The target was a bacterial antibiotic biosynthesis monooxygenase: MHTAFIRIKVRTDSAESVAAAMRALVAPTLAEQGCHVYSFYRDLDDPSLFLCFEQWASRADLDTHGSTAHVQAFLRAFGPVIERWESNHATTLTNEYDSCNEP

The starting binder was this nanobody, numbered sequentially along its chain: DVQLVESGGGLVQAGGSLRLSCAASGFTFRDLFWYWGRQAPGKGREWVSDISSSDGETYYASSVKGRFTISRDNAKNTLYLQMNNLKPEDTALYYCVKLGYSEYYDLVIVWGQGTQVTVSS

A model of the two together, with the target as the first chain:
């Protein structure tokens, strides 16, 4: 399981258009091979700052996600307004009970 | 770290040609998206052209289609924009952007500083 946390800062005058496009990414991404979690969030203090939480079965599935038509279309439309994109990749902190209850 | 350096801008008369280069340095595991944008004086940033890293397909904004040609040289790690039949409305700061995947699983977006293109009438 590969986990990613993404922070995306965009030009303020484009924030609403980006939010709508991010919502449209969710369904096609969840249909991709190996996608377990894919959700967007908007920062409570900065309406032009977005967060993404992702979980993928493998690194290779995540790499393939980046090349999909829906991600490429998003980047083509909104690449010029992205000011910052930061990612952190992680593994789950688990304990004995969490492992036993894993689906 | 990944760095992008644009070159090839300048002053040119309408109808002329320029070739822009964007040289990438540093380490990326796999390119996802590499494109040219521009920003005209007093205007917002505009996507101009990109080339798909997966199949090499090229895409253009309608305002430049048929006049501009994007290409890449993987051996030199360089993105090009051949600009023909330039018009005064093409005057802008031209910049490249690369979205790449680092060795440590990071998505990295890198912007170049840009190269100025000025088209006189």
């Amino acid at each position: 399981m590969h986990t990613a946390f993404i922070r995306i800062k965009v030009r303020t005058d484009s924030a609403e258009s980006v939010a709508a496009a991010m919502r449209a990414l969710v369904a096609p991404t969840l249909a991709e091979q190996g996608c377990h979690v894919y959700s967007f969030y908007r920062d409570l203090d900065d309406p032009s700052l977005f967060l993404c939480f992702e979980q993928w079965a493998s690194r290779a599935d995540l790499d393939t996600h980046g090349s999909t038509a829906h991600v490429q279309a998003f980047l083509r439309a909104f690449g010029p307004v992205i000011e910052r994109w930061e990612s952190n990749h992680a593994t789950t902190l688990t304990n004995e009970y969490d492992s036993c209850n894993e689906p | 770290d990944v760095q992008l350096v644009e070159s090839g801008g300048g002053l040119v008369q309408a109808g002329g040609s320029l070739r822009l280069s964007c040289a990438a340095s540093g380490f990326t595991f796999r390119d996802l998206f590499w494109y040219w944008g521009r920003q005209a004086p007093g205007k917002g940033r505009e996507w101009v052209s990109d080339i798909s890293s997966s199949d090499g397909e090229t895409y253009y904004a309608s305002s430049v289609k048929g006049r501009f040609t994007i290409s890449r040289d993987n051996a030199k790690n360089t993105l090009y924009l051949q600009m023909n039949n330039l018009k005064p409305e093409d005057t802008a700061l031209y910049y490249c952007v690369k979205l790449g995947y680092s060795e440590y699983y990071d998505l990295v977006i890198v912007w170049g500083q840009g190269t100025q293109v000025t088209v006189s009438s």

Every structure and binding outcome here was computed rather than measured.

The first variant carried the replacements D106R and I109D, which rendered the binder more potent in the prediction. Binder position 106 only grazed the target before and after, while position 109 gave up its packing on target I82 and W85. Elsewhere, binder L99 gained contact with W85. These mixed changes did not reveal which replacement helped. The variant became the template, the running best on which further replacements were made.

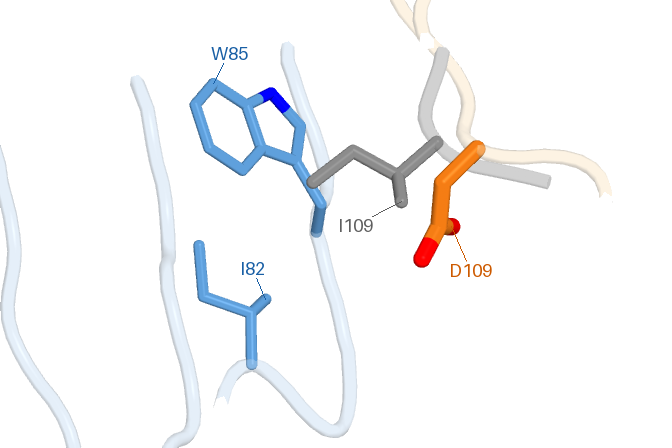
I109D beside target I82 and W85, with the old side chain gray, the new one orange and target residues blue. These views use one predicted model apiece and draw its polar contacts as dashes; the description keeps to bonds found in a majority of the models.

With S54M and Y59D in place, the binder was expected to bind far worse. Binder S54 had touched target S67 and T68, and binder Y59 had rested on target R76. The variant could not be placed reliably, and either replacement might have been responsible. The template was kept.

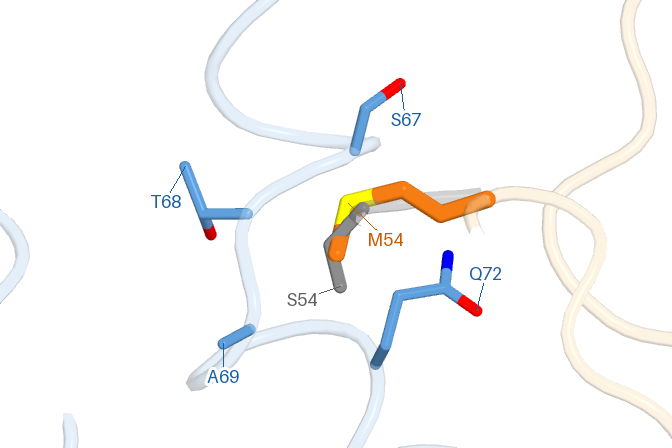
S54M with target S67, T68, A69 and Q72.

Predicted affinity for the F29Y variant went up. In the binder's CDR1, phenylalanine had made no lasting contact, whereas tyrosine lay against target R59 and hydrogen-bonded to target D63. The added hydroxyl probably anchored the ring by giving that carboxylate a partner. F29Y joined the template.

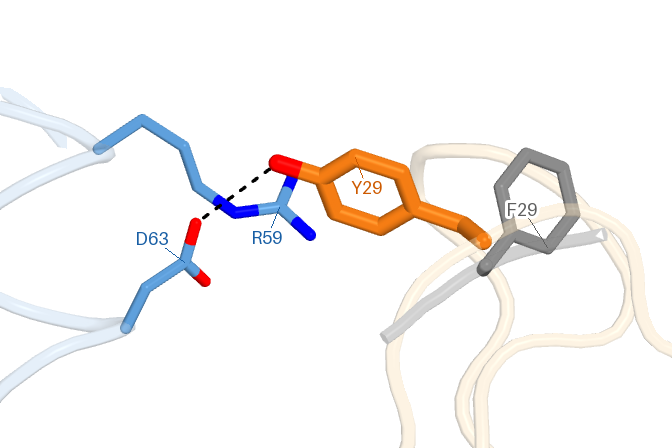
F29Y with target R59 and D63.

F33Y rendered the binder far less potent in the model. Binder F33 had sat against target L75 and R76. Tyrosine kept those contacts, hydrogen-bonded to the L75 backbone and reached target G79, where binder Y35 lost its packing. Perhaps the hydroxyl crowded its neighbour, though the contacts hardly explained so large a drop. F33 stayed.

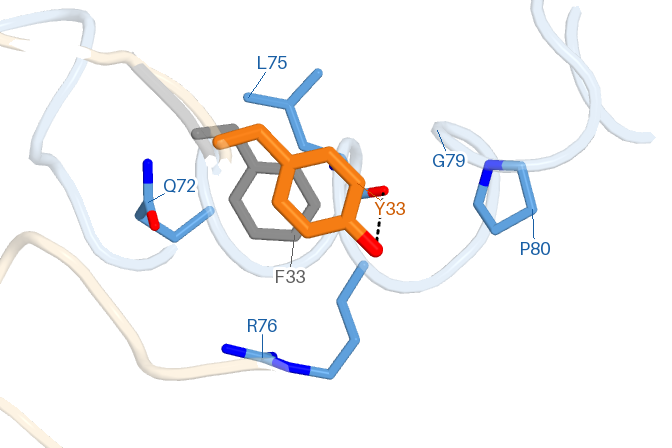
F33Y with target L75, R76 and G79.

Given L32K and Y35I, the binder was predicted to bind far worse, and the pair was dropped. The backbone of binder L32 had hydrogen-bonded to target Q72, while binder Y35 had bonded to the backbone of target G79 and covered G79 and P80. Isoleucine lacked the reach and hydroxyl for that role, but no trustworthy pose emerged, and the lysine may also have hurt.

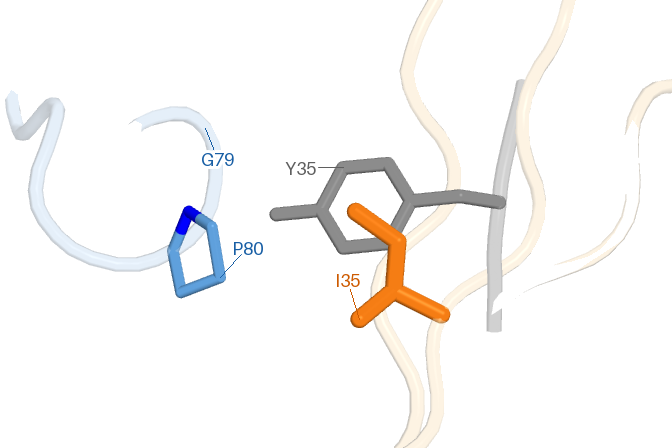
Y35I with target G79 and P80.

Computed affinity for the variant with L99V and Y104D fell sharply. The shorter valine still touched target W85 but no longer reached L75, and the aspartate lost the tyrosine's packing and backbone hydrogen bond with target R59. Either loss could have loosened the binder's CDR3, and neither replacement was kept.

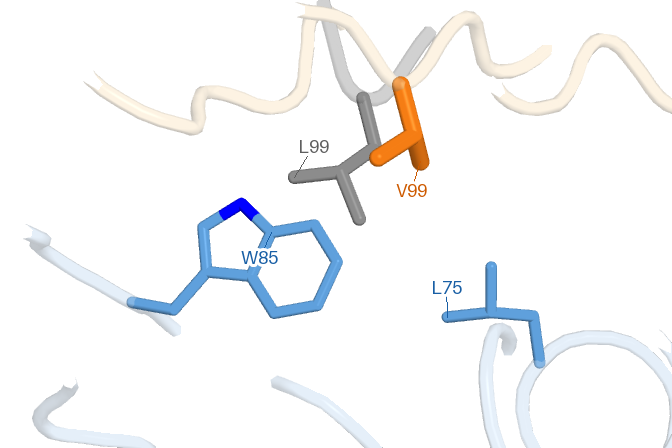
L99V with target L75 and W85.

Y29F and E57S together made the modelled binder less potent. Binder position 57 had no stable contact either way, whereas removing the hydroxyl at 29 cost the bond to target D63 and the packing on target R59. That mirrored the earlier F29Y result, making Y29F the likelier cause. The template stood.

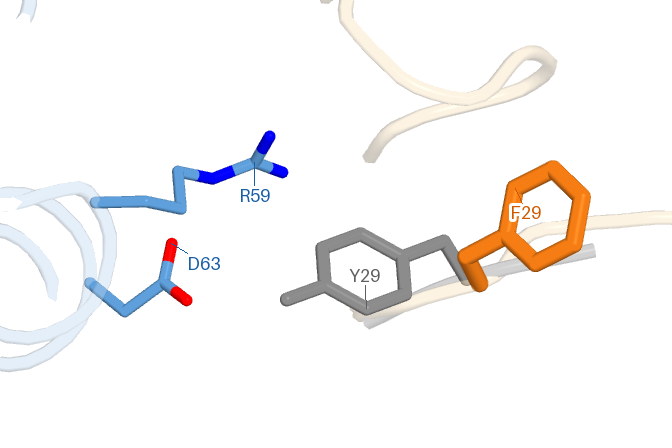
Y29F with target R59 and D63.

With F33N and Y59F, the binder was expected to bind far worse, and both were discarded. Binder F33 had covered target L75 and R76, and binder Y59 had also met R76, but the variant had no dependable pose. Trading a ring for a small polar amide seemed the harsher change, although the effects were not separated.

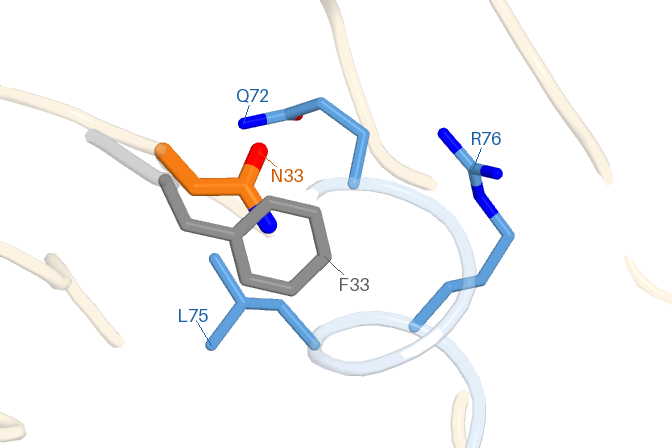
F33N laid onto the template's pose, with target Q72, L75 and R76.

Predicted affinity for the F33L variant dropped steeply. Leucine held on to target L75 but lost R76. Hydrophobicity alone was apparently insufficient, perhaps because a flat ring could lie along the arginine as a branched chain could not. The template retained phenylalanine.

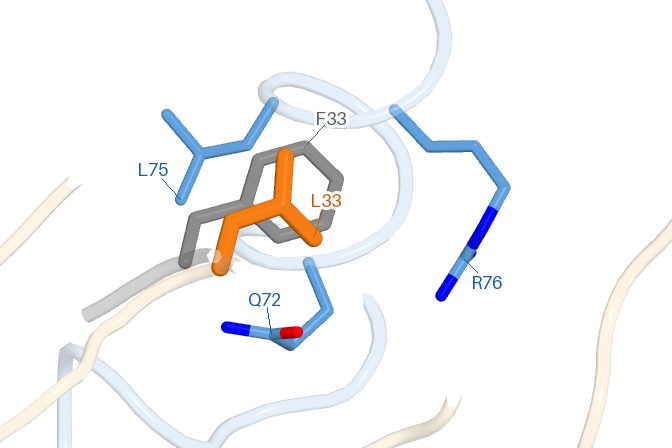
F33L with target Q72, L75 and R76.

Y59E and L99D rendered the binder far less potent by prediction, with no convincing complex. Binder Y59 had leaned on target R76, and binder L99 on target L75 and W85. Burying a carboxylate against that hydrophobic pair would probably be costly, though losing the tyrosine may have contributed. Neither was carried forward.

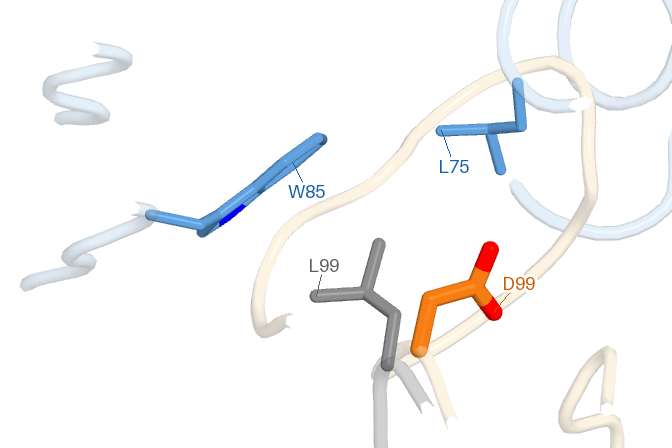
L99D laid onto the template's pose, with target L75 and W85.

Carrying S53G, the binder was computed to bind worse, so serine stayed. Neither residue made a steady contact from this CDR2 position, yet binder Y29 lost its hydrogen bond to target D63, and binder R30 lost those to target D63 and S67. Any effect was presumably indirect, perhaps through a more flexible loop.

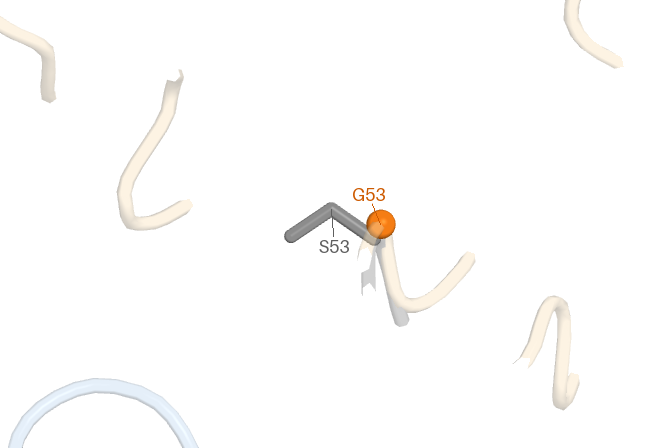
S53G, with no target residue close enough to be drawn.

Modelled affinity for the S54Y variant went down. Serine had only brushed target S67, while tyrosine pressed against G66 and S67. However, the same hydrogen bonds from binder Y29 and R30 disappeared, suggesting that the bulky ring gained its contact at CDR1's expense. The template was unchanged.

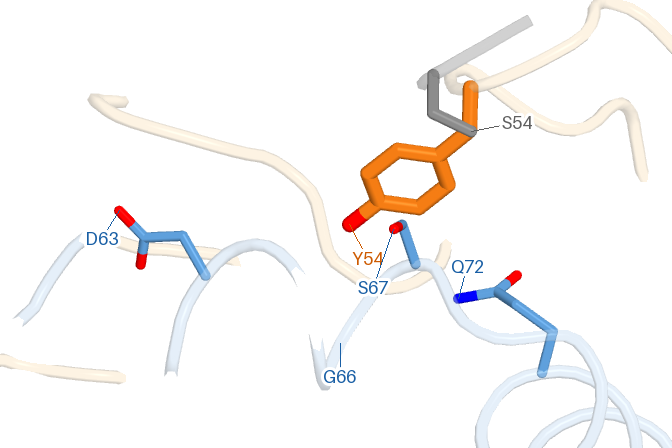
S54Y with target D63, G66, S67 and Q72.

L99Q left the binder far less potent in the prediction and was set aside. Leucine had bridged target L75 and W85, and with glutamine no reliable pose was found. Because this replacement came alone, it suggested that even an uncharged polar group suited the hydrophobic patch poorly.

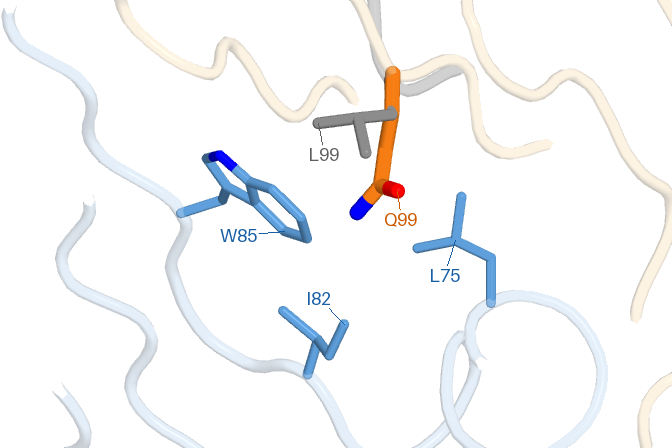
L99Q laid onto the template's pose, with target L75, I82 and W85.

With L99R in place, the binder was predicted to bind far worse, and its position on the target became uncertain. Arginine probably brought too much length and charge to the space by target L75 and W85. Leucine stayed, apparently matching the site in both size and hydrophobicity.

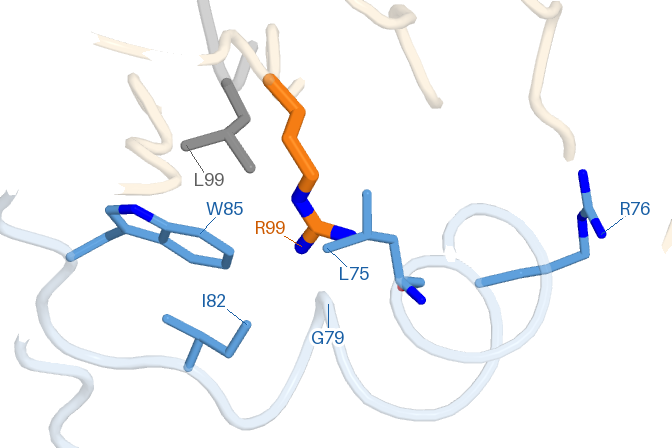
L99R laid onto the template's pose, with target L75, R76, I82 and W85.

Predicted affinity for the L107Y variant fell a long way. Leucine had rested on target W85, and tyrosine added target I6 and S87, including a backbone hydrogen bond to S87. Meanwhile, binder Y29 and R30 lost hydrogen bonds around target D63 and S67. The larger ring may have shifted the binder, and it was not kept.

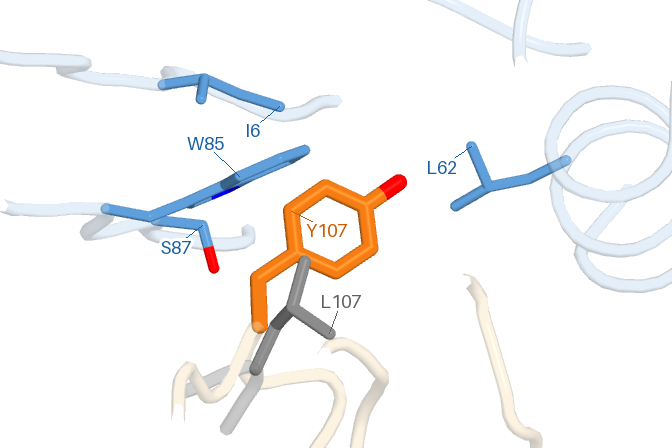
L107Y with target I6, L62, W85 and S87.

D109I rendered the binder far more potent in the model. Aspartate had touched target W85 and hydrogen-bonded to its backbone. Isoleucine, the starting residue, packed against target I82, R84 and W85 and paired backbone to backbone with W85, consistent with a nonpolar chain suiting this strand. This implied that the first variant had gained through D106R despite I109D. The D109I variant became the template.

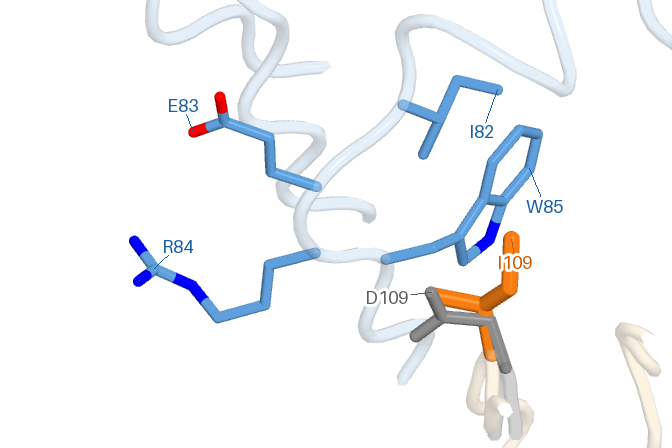
D109I with target I82, E83, R84 and W85.

With R106G, the binder was expected to bind far worse, and no credible pose remained. Arginine had only skimmed target S87 and N88, so its contacts did not explain the result. Glycine may have loosened the stretch of CDR3 running along the target's strand. R106 was retained.

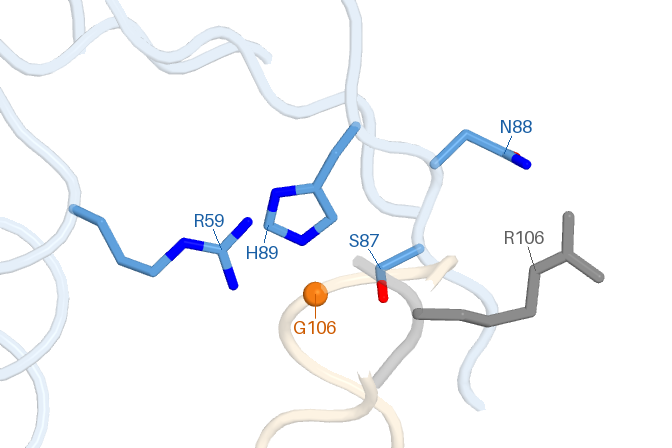
R106G with target R59, S87, N88 and H89.

Computed affinity for the variant with Y101W and V108I went down. Tryptophan still lay against target H89 and also reached R59, but lost the tyrosine's hydrogen bond to H89. Binder position 108 scarcely met target W85 in either form, and binder R30 lost hydrogen bonds to target D63 and S67. The lost bonds may have outweighed the new packing, though neither replacement was tested alone. Both were dropped.

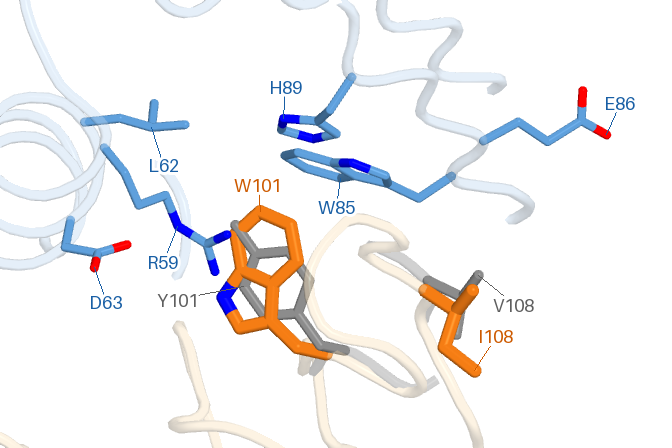
Y101W and V108I with target R59, W85 and H89.

The best design overall was therefore the template left by D109I. It differed from the start only by F29Y and D106R, was predicted to bind far better, and had a confidently modelled interface.

Its sequence was: DVQLVESGGGLVQAGGSLRLSCAASGFTYRDLFWYWGRQAPGKGREWVSDISSSDGETYYASSVKGRFTISRDNAKNTLYLQMNNLKPEDTALYYCVKLGYSEYYRLVIVWGQGTQVTVSS

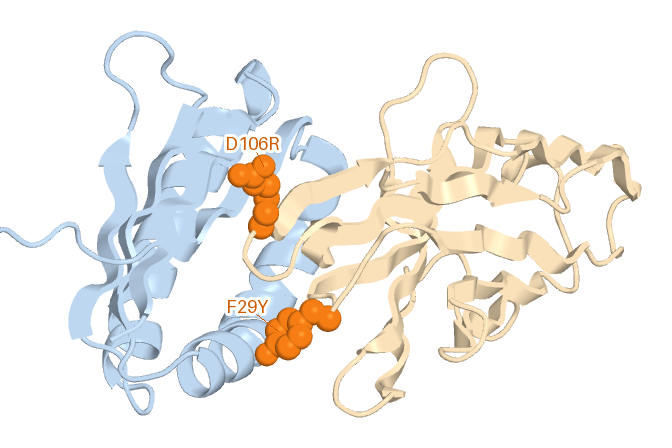
The whole final complex, with the target pale blue, the binder pale orange and side chains that differ from the start as orange spheres.

Against the target's helices, the predictions favored a binder with tyrosine at 29 and arginine at 30 to engage target D63, and phenylalanine at 33 over target L75 and R76. Binder W47, D50 and Y59 also surrounded R76, and binder Y35 met target G79, although none of these was varied alone. In CDR3, the predictions favored medium-sized aliphatic chains around target W85, namely L99, L107 and I109, along with arginine at 106, tyrosine at 101 by target H89, and backbone pairing with target W85, S87 and H89.

They disfavored a shorter, polar or charged chain at binder position 99, aspartate at 109, tyrosine or leucine at 33, and glycine at 53 or 106. They also went against bulky rings at 54 and 107, where extra local contact came with the loss of CDR1 hydrogen bonds.